The target is muconolactone Delta-isomerase from Actinomycetes.

Target sequence: MEFLVHIEVNWPPDGDPDERRRLAEAEMARGKELAQAGLMKRLWRIPGRWANWGLWEAPDATALHDAVASLPLWPWMTVEVHPVAVHPNDPPGYMS

Starting nanobody, numbered sequentially along its chain, as is the target: QVQLQESGGGLVQAGESLRLSCAASGGTSDFFYMGWFRQAPGKEREFVASIFLRNGATYAMDFVKGRFTISRDNSKNTLYLQMNSLKPEDTAVYYCAALRRYPPPEPGEPSLYWGQGTQVTVSS

Here is the predicted structure of the unmutated complex.
């Protein structure tokens, strides 16, 4: 199943900048692992925000939740999950 | 110390079957994902199939769907890949992978573990 996932990070304005940097580096490393495992297919920056849209692939909602919740910044995330289905007008091959 | 050990590779003719095994050892209680990947000569490693350990849900790529089946033995920490109707383009080194539920906070400690690989060769 494919899911469009919106993630926004809500870092406190007075948060420790060294912790922010460490967590951001760990987040990048975890994102690469999730992509290598086939769970995260695409990721787009939302301009002007610490936020993204992602195209995720998982067999069900439990697997998707577990993968997203495994991100180091999870405690500061607001997440929206939108399951998507096959559409007969989906153009062939444009996502490669 | 986590270790993944693949076995069951070999030389077969097109249309035949093989069953790959991956034994996991060394304190693997926090894995939530196990999977199979393959790498053909001159190509990048590619995802083949995965299983999620909480509920046993599986996913496989379209190029192997209906031919390959991923499974595990819940009591033995062993992952399997049953490969049927093998084709010459399935020739590759097959790797077992396991992903920890949570990455460690410290740099340099891996959360995604790989086996050493097992060769599968399919002749026409």
């Amino acid at each position: 199943m494919e899911f469009l996932v919106h993630i926004e990070v809500n870092w406190p304005p007075d948060g420790d900048p060294d912790e922010r940097r460490r967590l951001a580096e760990a987040e990048m490393a975890r994102g690469k692992e999730l992509a290598q495992a086939g769970l995260m297919k695409r990721l787009w920056r939302i301009p002007g925000r610490w936020a993204n849209w992602g195209l995720w692939e998982a067999p069900d909602a439990t697997a998707l939740h577990d993968a997203v919740a495994s991100l180091p910044l999870w405690p500061w995330m607001t997440v929206e999950v939108h399951p998507v289905a096959v559409h007969p007008n989906d153009p062939p091959g444009y996502m490669s | 110390q986590v270790q993944l050990q693949e076995s069951g590779g070999g030389l077969v003719q097109a249309g035949e079957s093989l069953r790959l095994s991956c034994a996991a050892s060394g304190g693997t209680s926090d894995f939530f994902y196990m999977g199979w990947f393959r790498q053909a000569p001159g190509k990048e490693r590619e995802f083949v199939a995965s299983i999620f350990l909480r509920n046993g849900a599986t996913y496989a790529m379209d190029f192997v769907k209906g031919r390959f089946t991923i499974s595990r033995d819940n009591s033995k920490n062993t992952l399997y890949l049953q490969m049927n109707s093998l084709k010459p383009e399935d020739t590759a080194v097959y790797y077992c992978a396991a992903l920890r539920r949570y990455p460690p906070p410290e740099p340099g400690e891996p959360s995604l573990y790989w086996g050493q690989g097992t060769q599968v060769t399919v002749s026409s």

Every structure and effect described here is a computer prediction, untested by experiment.

## Round 1: P103M/S111Q

The CDR3 pair P103M/S111Q ranks worse than the starting design, which remains the template. P103 has no consistent target contact, and S111 only grazes target R30 and E33. The mutant cannot be placed reliably on the target, so neither larger side chain can be singled out.

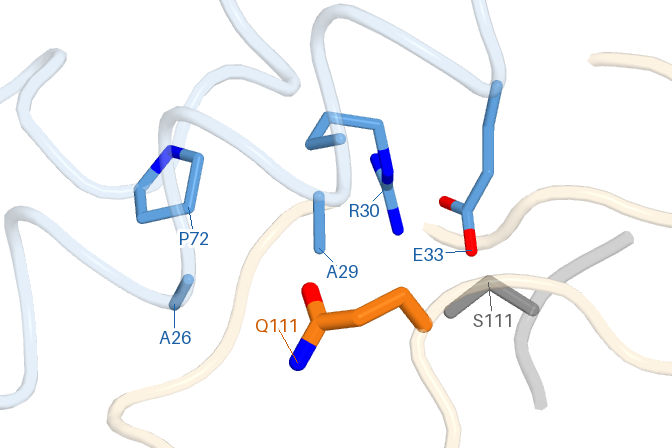
S111Q near target R30 and E33, with the old side chain in gray, the new one in orange and target residues in blue. Dashes in these pictures mark polar contacts in a single prediction; the discussion ignores those that don't recur across predictions.

## Round 2: F52V

With F52V in CDR2, predicted binding is far weaker. The template's phenylalanine rests against target L39, P59 and A63, a nonpolar patch. Valine is also hydrophobic but probably too short to span it, and no dependable complex emerges.

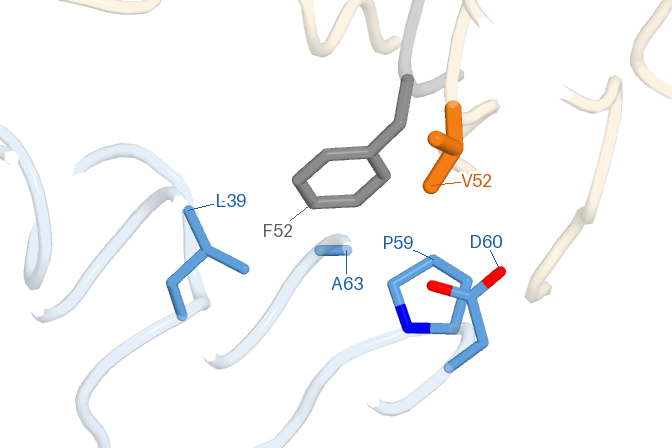
F52V with target L39, P59 and A63.

## Round 3: F32V

F32V, in CDR1, is expected to hurt badly. The original ring lies against D66 and A67 on a target helix, whereas the valine variant has no clear binding position. This site seems to need more surface than a small branched side chain offers.

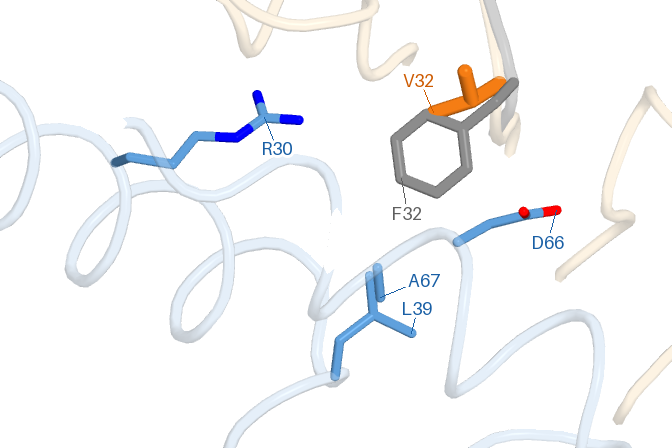
F32V beside target D66 and A67.

## Round 4: R54W/P105L

R54W/P105L ranks far worse. R54 in CDR2 forms a salt bridge with target D66, which uncharged tryptophan cannot reproduce, while P105 in CDR3 makes no lasting contact. The mutant's placement is uncertain, and either the lost charge or a reshaped CDR3 could be responsible.

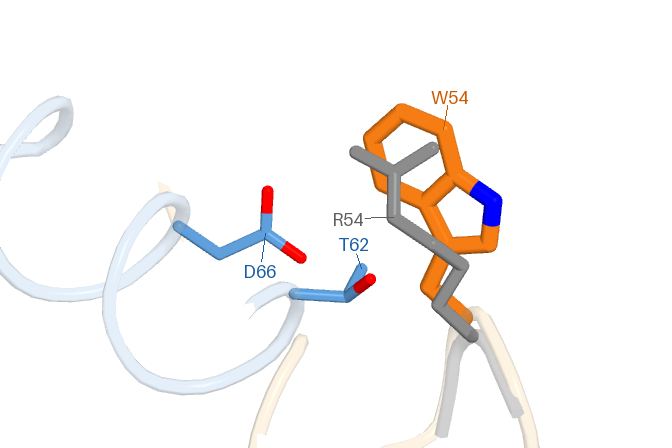
R54W near target T62 and D66.

## Round 5: R100L

R100L in CDR3 is predicted to be helpful and joins the template. Both residues hydrogen-bond to target R30 through their backbone, so that bond does not need arginine. Elsewhere, binder S111 gains hydrogen bonds to target R30 and E33. Leucine may act indirectly, letting the loop settle more favorably.

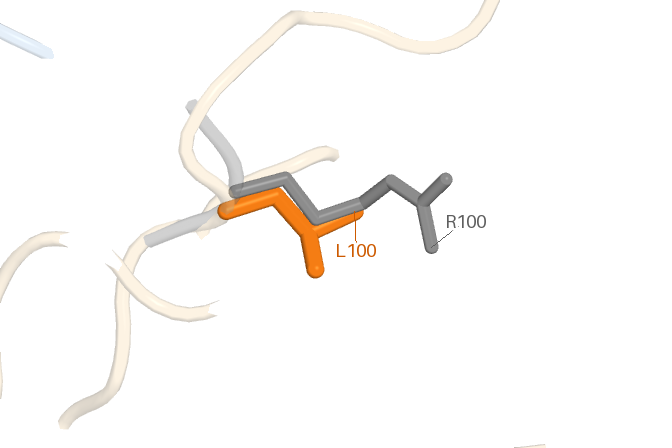
R100L, with no target residue close enough to be drawn.

## Round 6: F32Y/P103D

Predicted binding is much weaker with F32Y/P103D. In the template, F32 meets target D66 and A67, and P103 now nestles against target R30 and P72. The mutations add a hydroxyl to the first and swap the second's rigid ring for a negative charge. No trustworthy complex results, and this round cannot separate their effects.

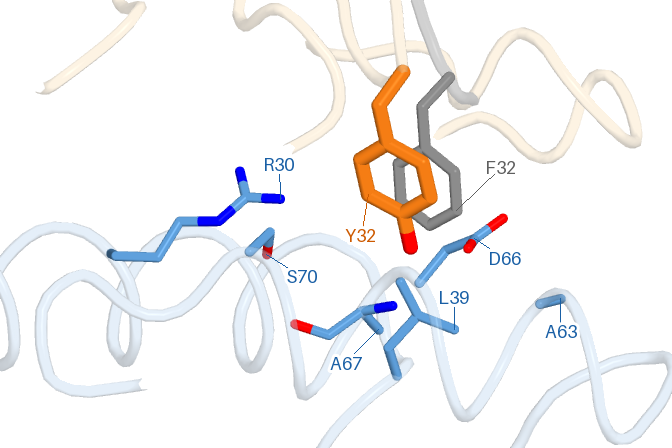
F32Y among target L39, A63, D66 and A67.

## Round 7: Y59V

Y59V in CDR2 ranks better and is carried forward alongside R100L. Tyrosine touches target E57 and hydrogen-bonds to it; valine gives up that bond and leans on target P59. A compact nonpolar contact with proline may be worth more here than a hydrogen bond that must compete with water.

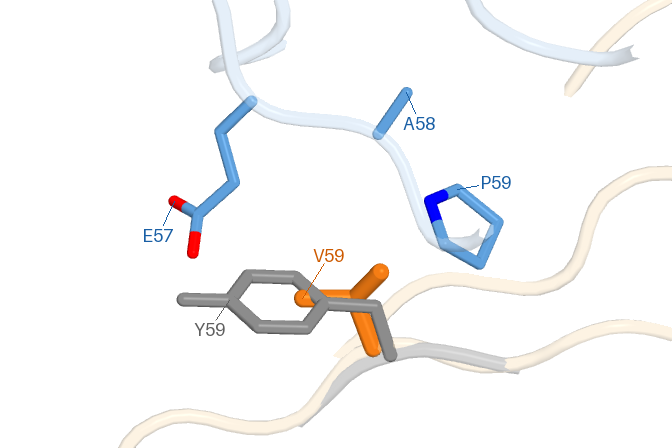
Y59V beside target E57 and P59.

## Round 8: L99Q

The CDR3 mutation L99Q is predicted to be very harmful. Leucine sits against target R30, whose long side chain offers nonpolar surface as well as charge. With glutamine, the binding arrangement becomes uncertain, suggesting that a polar amide is ill suited to this contact or to supporting the loop.

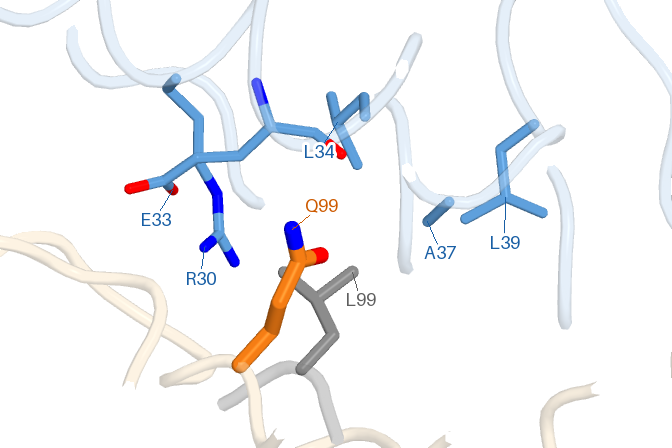
L99Q with target R30, E33, L34, A37 and L39.

## Round 9: L112F

L112F in CDR3 ranks worse. Like leucine, phenylalanine contacts target E33 and Q36, and it also reaches target A37, but the backbone hydrogen bond to E33 disappears. Although binder L99 gains contact with E33, framework F37 loses target Q36 and A37, and binder R54 loses target T62. The bulkier ring seems to nudge its neighbors out of place.

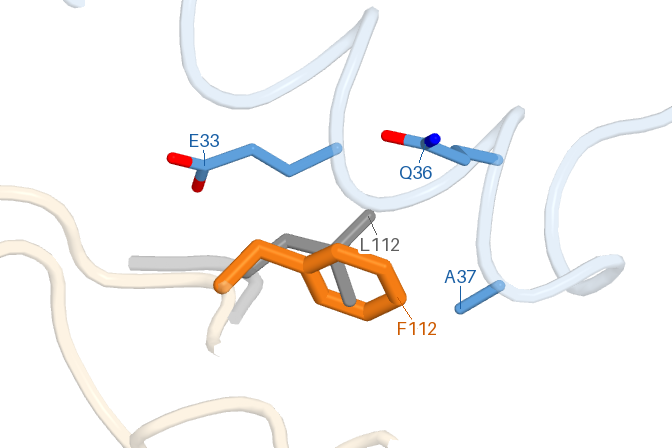
L112F against target E33, Q36 and A37.

## Round 10: L100R/R101K

L100R/R101K in CDR3 is expected to hurt. Both positions keep their backbone hydrogen bonds to target R30, while binder Y33 gains contact with target L39 and binder F32 loses target A63. These small shifts explain little. Undoing the helpful R100L is a plausible cause, though the lysine could also contribute.

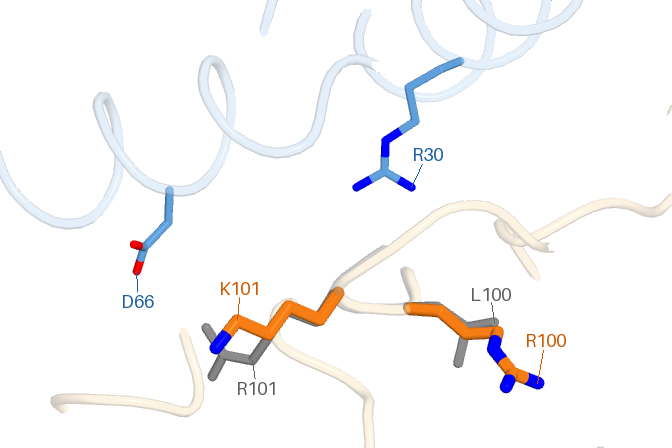
L100R/R101K with target R30 and D66.

## Round 11: F32K/V59Y

F32K/V59Y ranks far below the template. F32 covers target A63, D66 and A67, and V59 touches target P59; the mutant yields no credible complex. Lysine might seem a good partner for D66, but it sacrifices the ring's broad surface. Since the pair also reverses the helpful Y59V, the loss cannot be assigned to lysine alone.

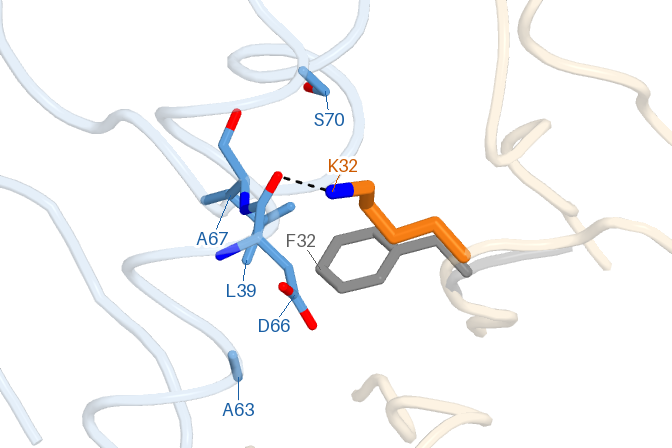
F32K near target A63, D66 and A67.

## Round 12: R54V

Predicted binding is weaker with R54V. Arginine runs along target T62 and forms a salt bridge with target D66, whereas valine only brushes them. This single mutation suggests that reach and positive charge matter beside this acidic part of the target.

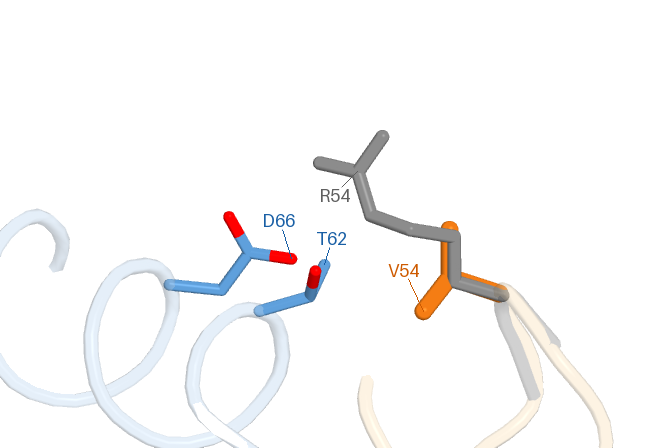
R54V near target T62 and D66.

## Round 13: F31L/F32Y

The CDR1 pair F31L/F32Y ranks better and enters the template. Position 31 has no persistent target contact before or after. At position 32, phenylalanine's contacts with target A63, D66 and A67 give way to tyrosine's contact with target L39 and a hydrogen bond to the backbone of A63. Binder R54 switches its salt bridge from target D66 to D60, and binder L99 loses contact with target R30.

The new hydrogen bond may help, but neither mutation is tested alone. Tyrosine's fit here casts suspicion on P103D in round 6, although the templates differ.

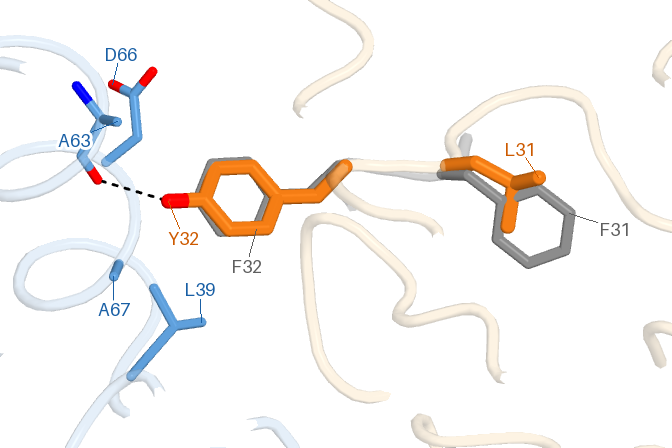
F31L/F32Y with target L39, A63, D66 and A67.

## Round 14: R101K

Alone, R101K is predicted to be harmless, but it brings no gain and is not kept. Lysine preserves the positive charge and the backbone hydrogen bond to target R30. This points to L100R as the likelier cause of the loss in round 10.

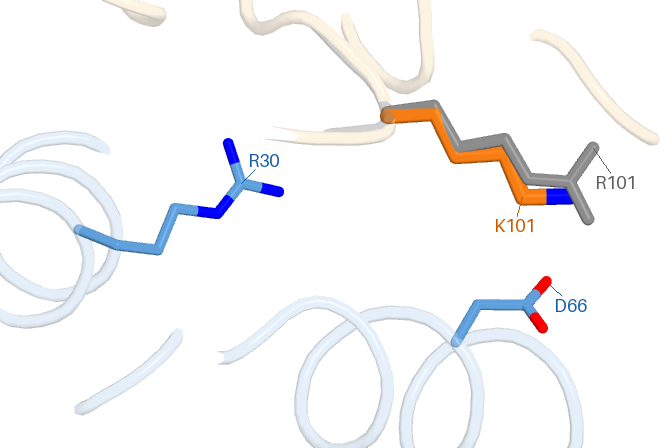
R101K near target R30 and D66.

## Round 15: Y33Q

Y33Q in CDR1 ranks about level with the template, which keeps its tyrosine. Glutamine preserves the hydrogen bond to the backbone of target A37 but loses the ring's close contact with that residue. The ring appears dispensable, at least while the bond remains.

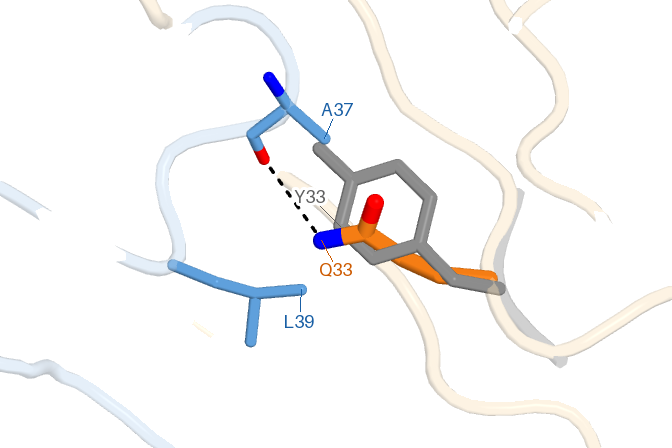
Y33Q beside target A37 and L39.

## Round 16: S111K

S111K in CDR3 is expected to hurt severely. Serine hydrogen-bonds to target R30 and E33, with a further backbone bond to E33. Lysine merely rests against E33, forming no salt bridge, and binder L112 loses its own backbone bond to that residue. A new contact between binder Y32 and target D66 does not compensate. The long side chain probably cannot fit this tight network.

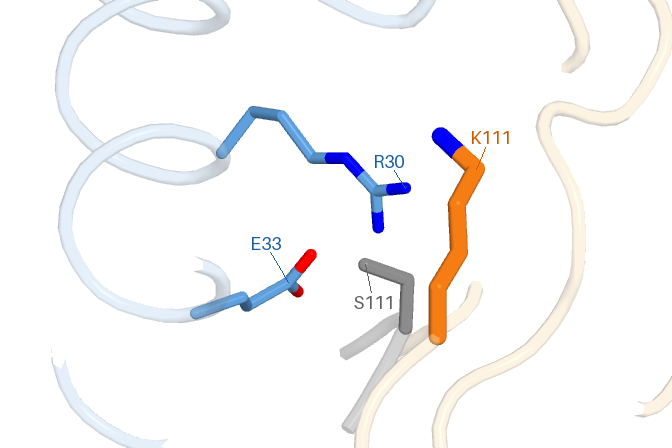
S111K beside target R30 and E33.

## Round 17: Y33F

Y33F leaves predicted binding essentially unchanged and is not adopted. Without the hydroxyl, the hydrogen bond to target A37 is gone, but the ring still touches A37 and adds target L39. Binder L112 also reaches that alanine. Together with Y33Q, this suggests that either a hydrogen bond or nonpolar contact suffices here.

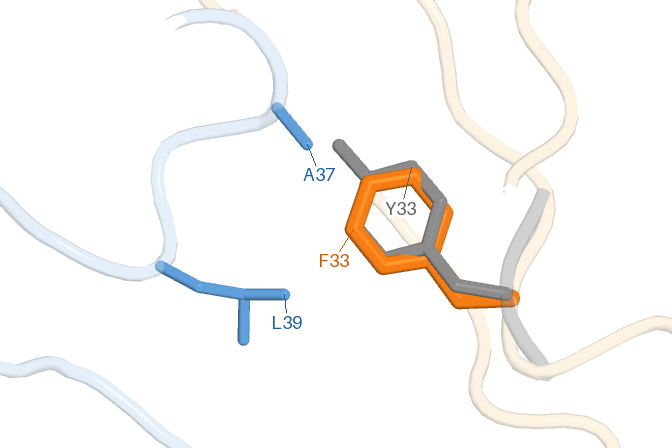
Y33F beside target A37 and L39.

## What the predictions favor

The best design comes from round 13, carries F31L/F32Y/Y59V/R100L and ranks far better than the start, with a confidently modelled interface.

Final sequence: QVQLQESGGGLVQAGESLRLSCAASGGTSDLYYMGWFRQAPGKEREFVASIFLRNGATVAMDFVKGRFTISRDNSKNTLYLQMNSLKPEDTAVYYCAALLRYPPPEPGEPSLYWGQGTQVTVSS

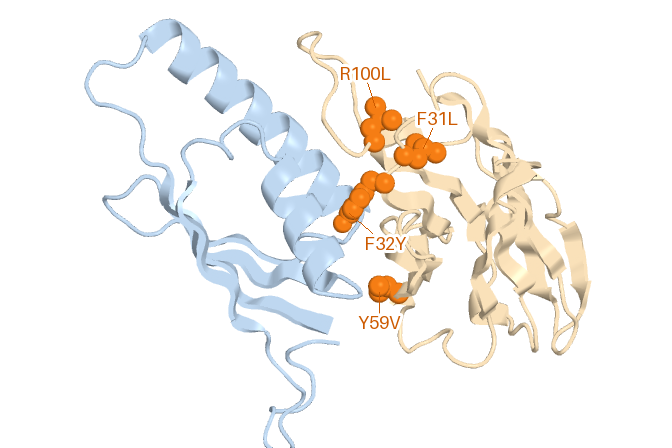
The final complex, with the target in pale blue, the binder in pale orange and side chains that differ from the start as orange spheres.

The predictions favor large aromatic side chains at binder positions 32 and 52, around target L39 and A63, with tyrosine at 32 when paired with L31. Nearby, they favor compact valine at binder 59 against target P59, and long, positive R54 within reach of target D60 or D66.

At target R30, E33 and Q36, the preferred CDR3 has a small hydrogen-bonding serine at 111 and leucines at 99, 100 and 112. P103, against target R30 and P72, is best retained, though it is never changed alone. There is more freedom at binder 33, which accepts tyrosine, glutamine or phenylalanine, and at 101, which accepts arginine or lysine.

The changes to avoid are shrinking binder 32, 52 or 54 to valine, placing polar glutamine at 99, restoring arginine at 100, and crowding 111 or 112 with larger side chains that cost hydrogen bonds to target E33.